Side-chain changes in a minibinder against the UPF0201 protein AKJ45_00070

The starting design was a 65-residue minibinder of three helices, modelled with its first two helices and the loop after the second resting against the target. That target was the UPF0201 protein AKJ45_00070 from candidate division MSBL1, or possibly one domain of it. All structures here were predicted, and all effects on binding were judged by computation from those models rather than measured.

Target sequence: MRIEVRAKVHHTEDPDKIKDVIRKIFPNMNIGLEEDSVMGRNSSLDSLEQLKNKLRLQAIRDSARSVMLEGRKNNSLSFMLNRQAATVGKISFSNGETALGPIIVTIESENLDRVVDYLAPSTRGK

Starting binder sequence: SKEVLDELIDVFIGAQQELYKKLDKKKLKKIHKIFNAALVTFDKLDKKSIKKWKKAIKKIRKIVQ

A model of the two together, with the target as the first chain:
């Protein structure tokens, strides 16, 4: 399993502030600056625990599940988070058309359904 | 103020959840456009930004009511 989180750093932005924003949602990432992007990487599902908790507490697991299922391609899934919501520790899904761009999350796994079920279990069967 | 920005974010998050439940892609695109336009410069806490955020809150609430 490979997990990658990426956000573009514009000339006027402080990359350390962007790292801090990412850490609010993904506290255990190996975060560095690569070219013009802040990149976080981890190989463990445990690095997504805070995201899982925020999706539950904000009661948005149904929308998260739909977004993640739509973002599947081969053995990879991707989705975009709104950076402004992330600055206050909240999860909001982006369509990527924001001025500063989104936080892009990419997860590579041989079992993407297990990843989706971990992050956003279906609430309809209960 | 910053409280108006927090309200806009909360209203947008709630609207997304409601519209995903209804599978209403047309309204989802509409609220994204409103939200993205309101947050062009999200780190500016001036009167112009606050007016844009308040207007966006009202528009998004109307779309999901």
């Amino acid at each position: 399993m490979r997990i990658e989180v990426r956000a573009k750093v514009h000339h006027t932005e402080d990359p350390d502030k962007i790292k801090d924003v990412i850490r609010k949602i993904f506290p255990n990432m190996n975060i560095g600056l690569e070219e013009d992007s802040v990149m976080g990487r981890n190989s463990s599902l445990d690095s997504l625990e805070q995201l899982k908790n925020k999706l539950r507490l904000q009661a948005i697991r149904d929308s998260a599940r739909s977004v993640m299922l739509e973002g599947r391609k081969n053995n990879s899934l991707s989705f975009m988070l709104n950076r402004q919501a992330a600055t206050v520790g909240k999860i909001s899904f982006s369509n990527g058309e924001t001025a500063l761009g989104p936080i892009i999350v990419t997860i590579e796994s041989e079992n993407l359904d297990r990843v989706v079920d971990y992050l956003a279990p279906s609430t309809r069967g209960k | 103020s910053k409280e108006v920005l927090d309200e806009l974010i909360d209203v947008f998050i709630g609207a997304q959840q409601e519209l995903y439940k209804k599978l209403d892609k047309k309204k989802l695109k509409k609220i994204h456009k409103i939200f993205n336009a309101a947050l062009v410069t999200f780190d500016k806490l001036d009167k112009k930004s606050i007016k844009k955020w308040k207007k966006a809150i009202k528009k998004i609430r109307k779309i999901v009511q």

On the binder's first helix, Ile9 lay against target Ala85, Asp10 formed a salt bridge with target Lys90, and Ile13 and Gln16 met the target loop running from Lys90 to Phe93. Binder Gln17 and Tyr20 reached the target stretch from Ala59 to Val67. From the second helix and the loop after it, His32 and Asn36 addressed the target loop around Asn95, while Leu39 and Phe42 leaned on target Gln84. Each variant was made from the best design so far, called the baseline, and compared with it.

The first variant changed isoleucine 9 to glutamate and was predicted to be strongly deleterious. Isoleucine had offered a nonpolar surface to the methyl group of target Ala85, and with glutamate the binder could no longer be placed reliably. A carboxylate is costly to strip of water, and alanine probably gave it nothing in return.

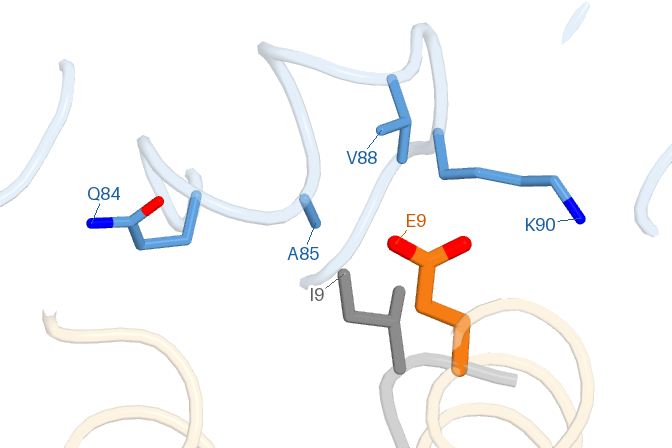
Binder isoleucine 9 to glutamate beside target Gln84, Ala85, Val88 and Lys90, with the old side chain gray, the new one orange and target residues blue. Each close-up shows one of several predicted models, with close polar atoms joined by dashes; the text follows the consensus of the predictions, so the two can differ.

Changing histidine 32 to aspartate, in the second helix, also scored below the baseline. The histidine ring had rested on target Ser94 and Asn95. The variant gave no trustworthy binding arrangement, though a short, charged side chain plausibly made a poor substitute for that flat surface.

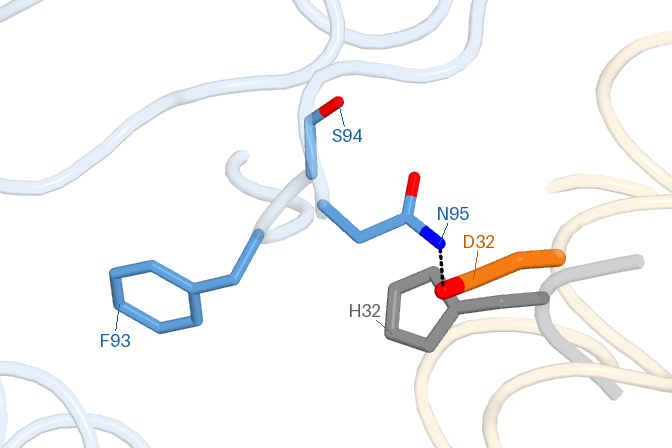
Binder histidine 32 to aspartate, near target Phe93, Ser94 and Asn95.

Glutamine 17 to histidine together with histidine 32 to tyrosine was predicted to be beneficial. His17 kept the contact with target Ile60 and the hydrogen bond to the Ser63 side chain, but gave up glutamine's bonds to the backbone of Ala59 and Ser63. Tyr32 still covered target Ser94 and Asn95 and added a hydrogen bond to the Phe93 backbone, suggesting that a ring with a polar tip suited this loop. Elsewhere, binder Gln16 lost its bond to target Ser92 but settled against Phe93, binder Asn36 gained a bond to the target Glu97 backbone, and binder Tyr20 left target Ser66. Neither change could be credited alone, and both were carried forward.

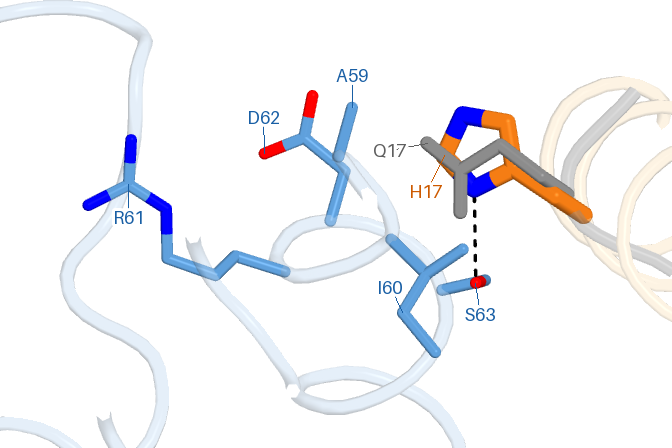
Binder glutamine 17 to histidine, beside target residues Ala59 through Ser63.

Tyrosine 20 to valine, in the first helix, scored above the baseline and was kept. Tyrosine had spanned target Ser63 and Val67, whereas valine touched only Ser63. The lost contact did not explain the gain, but a compact side chain may have let the binder sit more easily against this target helix.

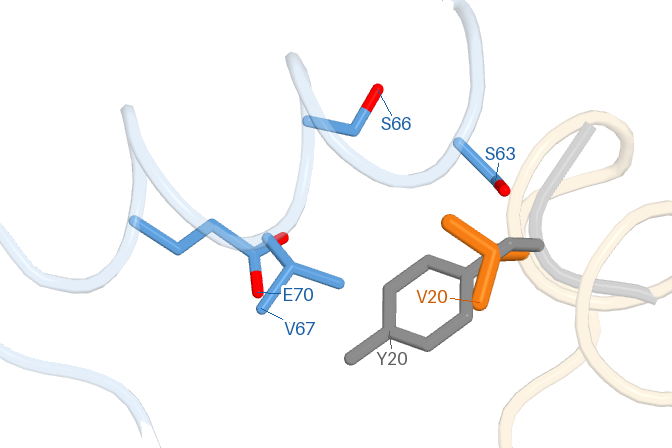
Binder tyrosine 20 to valine, with target Ser63, Ser66, Val67 and Glu70.

Next came phenylalanine 35 to tyrosine, which was predicted to be beneficial and joined the baseline. From the second helix, phenylalanine had only grazed target Asn82 and Ser92, and tyrosine brushed these and Ala85. Binder Tyr32 gained contact with target Phe93, while binder Gln16 lost its bond to that residue's backbone. In later models Tyr35 formed a hydrogen bond with target Ser92, so the added hydroxyl may have suited these polar surroundings, although that bond was not yet evident.

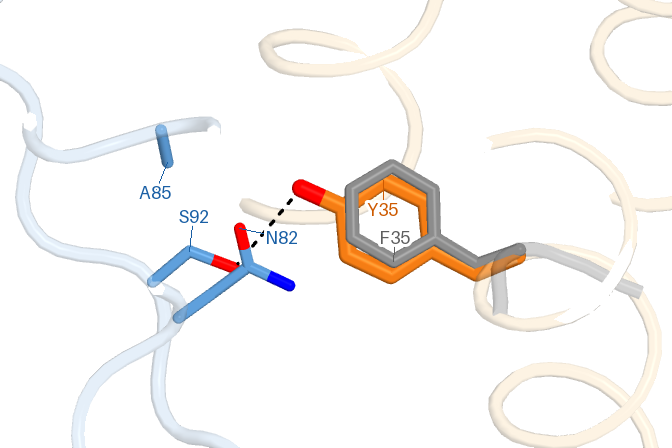
Binder phenylalanine 35 to tyrosine, among target Asn82, Ala85 and Ser92.

The neighbouring change, asparagine 36 to phenylalanine, scored far below the baseline. Asparagine had hydrogen bonded to target Asn95 and the Glu97 backbone while touching Thr98. Phenylalanine lay against all of these and Ser94, but its ring could form neither bond, and binder Tyr32 lost its hold on target Phe93. This loop apparently needed a polar partner more than extra coverage.

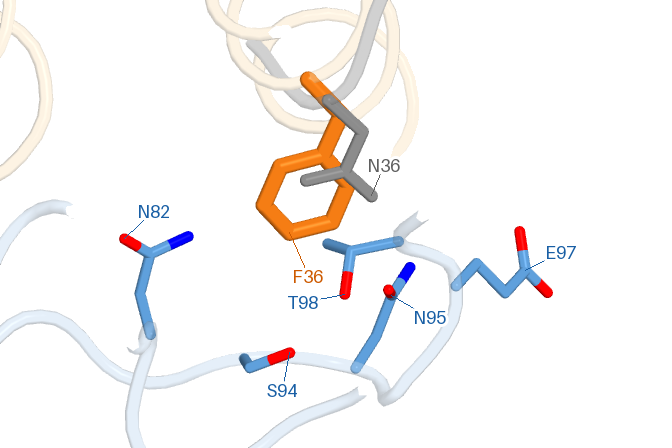
Binder asparagine 36 to phenylalanine, with target Asn82, Ser94, Asn95, Glu97 and Thr98.

One variant combined lysine 2 to arginine, leucine 5 to alanine and aspartate 6 to glutamate, and it scored above the baseline. At this end of the first helix, Lys2 had skimmed target Val88, and arginine skimmed Thr87 too. Position 5 had no lasting target contact in either form. Asp6 had been at the fringe of target Val88 and Lys90, whereas the longer glutamate rested on Val88. That reach may have helped, as may glutamate's greater preference for helices, but the contributions could not be separated. All three changes were kept.

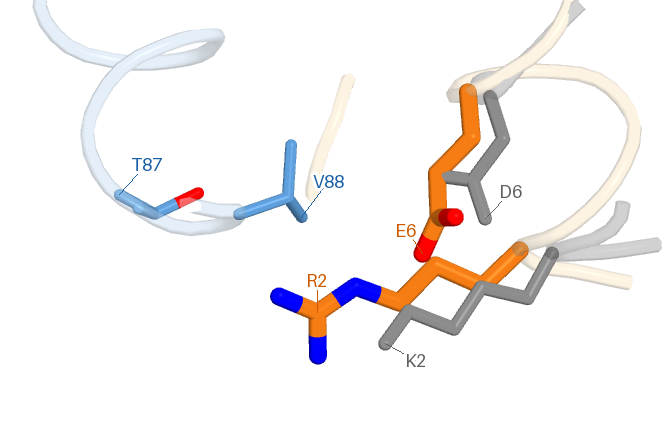
Binder aspartate 6 to glutamate and lysine 2 to arginine, near target Thr87 and Val88.

Tryptophan 53 to histidine was predicted to be neutral, so the baseline stood. Neither ring engaged the target from this position in the third helix, which probably explained the indifference.

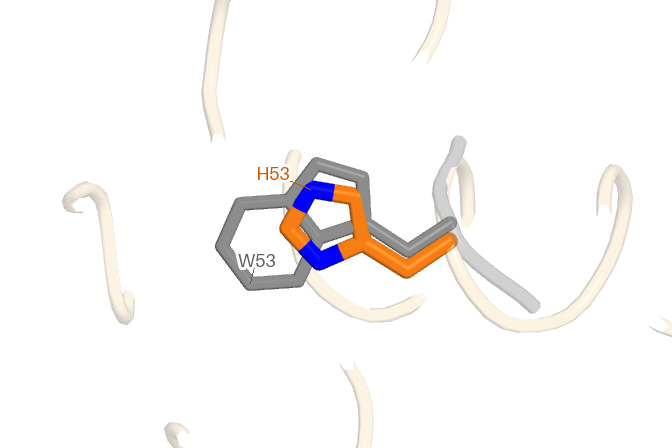
Binder tryptophan 53 to histidine, with no target residue near enough to draw.

With lysine 47 changed to glutamate, the design scored level with the baseline, and lysine stayed. The charge was reversed, but this third-helix position lacked a target partner before and after.

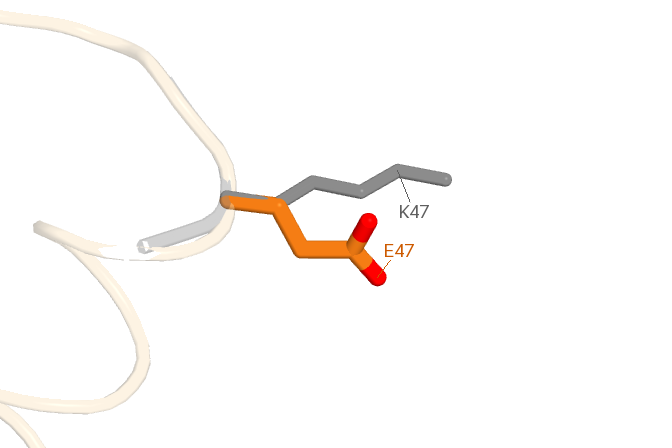
Binder lysine 47 to glutamate, with no target residue within drawing range.

Isoleucine 13 to arginine was predicted to be strongly deleterious. By then this first-helix isoleucine nestled among target Ile60, Lys90, Ile91 and Ser92, and with arginine no dependable complex emerged. A long, positive side chain likely fitted badly into a partly hydrophobic site bordered by a lysine.

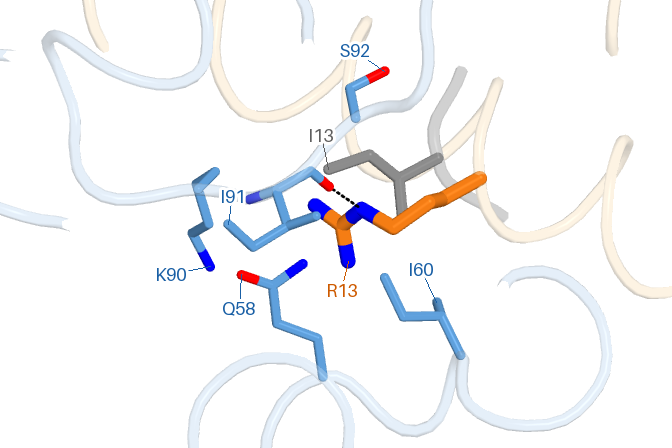
Binder isoleucine 13 to arginine, with target Gln58, Ile60, Lys90, Ile91 and Ser92.

Changing lysine 52 to leucine was predicted to be neutral and was not adopted. In the third helix, the hydrophobic replacement found no more of the target than lysine had.

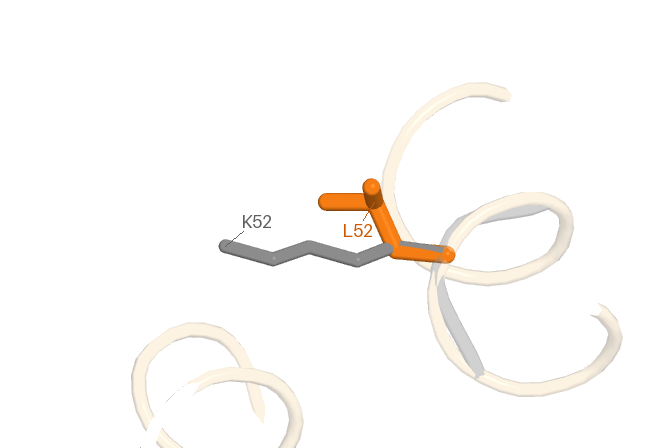
Binder lysine 52 to leucine, with no target residue close enough to show.

A variant carrying lysine 44 to arginine, tryptophan 53 to histidine and lysine 54 to glutamate scored about the same as the baseline, which was retained. These loop and third-helix positions stayed clear of the target with old and new side chains alike.

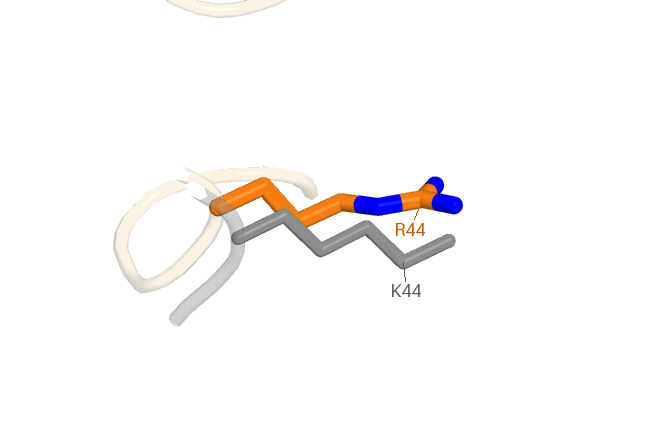
Binder lysine 44 to arginine, with no target residue near enough to appear.

Arginine 2 to lysine, valine 20 to tyrosine and tyrosine 35 to phenylalanine, which together restored three starting residues, scored far below the baseline. Position 2 lost its light touch on target Thr87 and Val88, and position 35 lost its hydrogen bond to target Ser92. Tyr20 spread over target Ser63, Ser66 and Val67 and bonded to Glu70, and binder Gln16 regained its bond to the target Phe93 backbone. However, binder Ile13 pulled away from target Ile60 and Ile91, and binder Tyr32 from the Phe93 contact. Gains at the edge may have cost fit at the centre. No single change could be blamed, though the result agreed with the individual variants at positions 20 and 35.

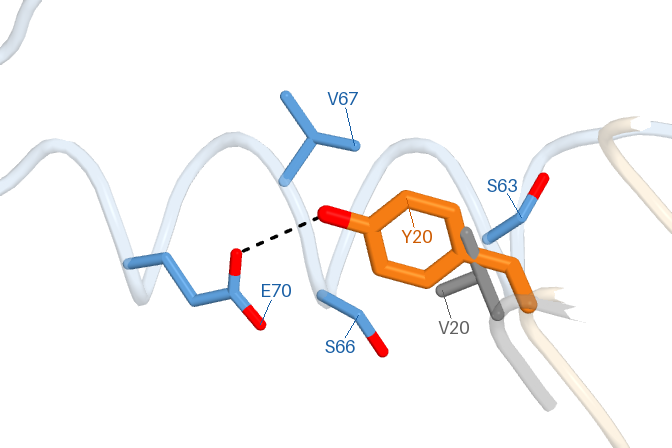
Binder valine 20 to tyrosine, alongside target Ser63, Ser66, Val67 and Glu70.

Lysine 21 to histidine, in the first helix, was predicted to be deleterious. Lysine had made glancing contact with target Asp62, while histidine grazed target Arg124 instead. Losing a positive charge near the aspartate was a possible cause, but such faint contacts were weak evidence.

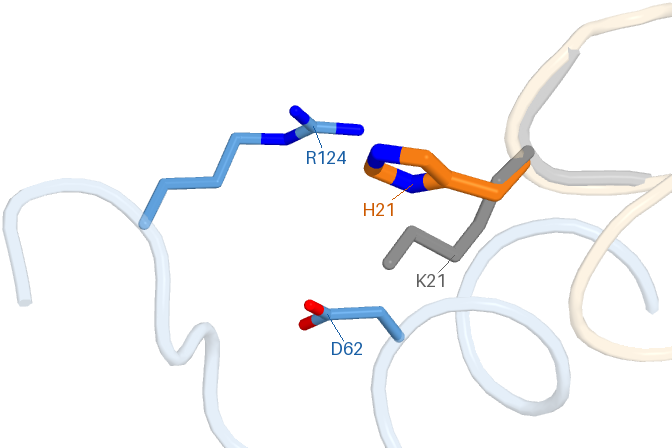
Binder lysine 21 to histidine, with target Asp62 and Arg124.

Pairing leucine 45 to serine with lysine 54 to glutamate scored far below the baseline. Neither original residue had held the target, yet the complex could no longer be modelled with confidence, so contacts offered no explanation. Glu54 had been tolerated in another combination, which cast suspicion on Ser45. The loop leucine may have supported the binder's own fold, but it was never changed alone.

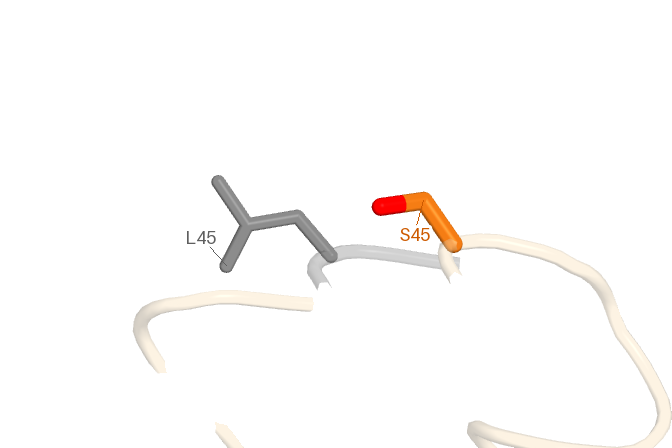
Binder leucine 45 to serine, with no target residue in drawing range.

Glycine 14 to proline was predicted to be neutral and was not taken up. Neither residue kept contact with the target, although binder Asp10 no longer lay against target Lys90, nor binder Ile13 against target Ile91. Proline usually disrupts a helix, so this tolerance deserved caution.

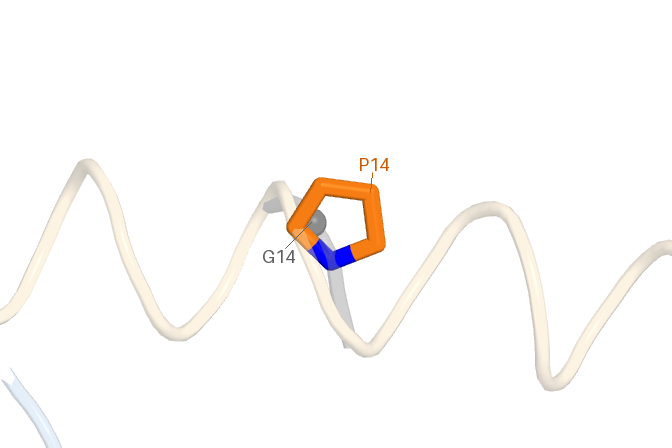
Binder glycine 14 to proline, with no target residue close enough to draw.

The best design overall carried Arg2, Ala5, Glu6, His17, Val20, Tyr32 and Tyr35. It scored far above the starting design, and its interface was predicted with confidence.

Final binder sequence: SREVAEELIDVFIGAQHELVKKLDKKKLKKIYKIYNAALVTFDKLDKKSIKKWKKAIKKIRKIVQ

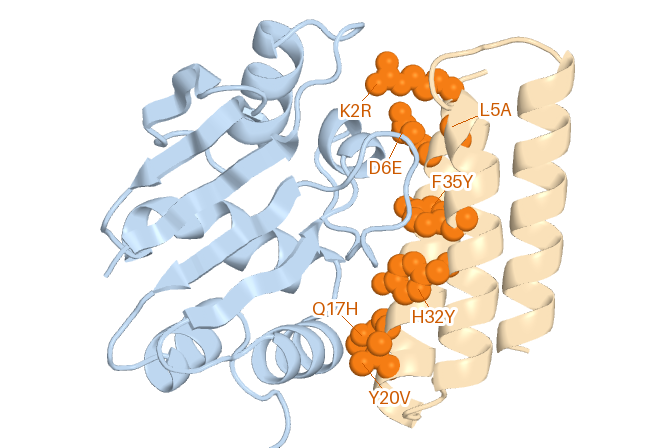
The whole final complex, with the target pale blue, the binder pale orange and side chains differing from the start as orange spheres.

For this target, the predictions favored hydrophobic binder residues at positions 9 and 13, facing target Ala85, Ile60 and the Lys90 to Ser92 stretch. Along the target's Ser92 to Thr98 loop they favored hydrogen-bonding side chains, with tyrosines at binder positions 32 and 35 and asparagine at 36. They preferred compact valine at 20 and lysine at 21, while His17 at target Ser63 and Glu6 at target Val88 were supported only in combination. Binder Asp10 paired with target Lys90, Gln16 met target Phe93, and Leu39 and Phe42 covered target Gln84, though none was varied. The changes to avoid were charge at 9 or 13, aspartate at 32, a nonpolar ring at 36, a return to bulky tyrosine at 20 and, tentatively, serine in place of Leu45.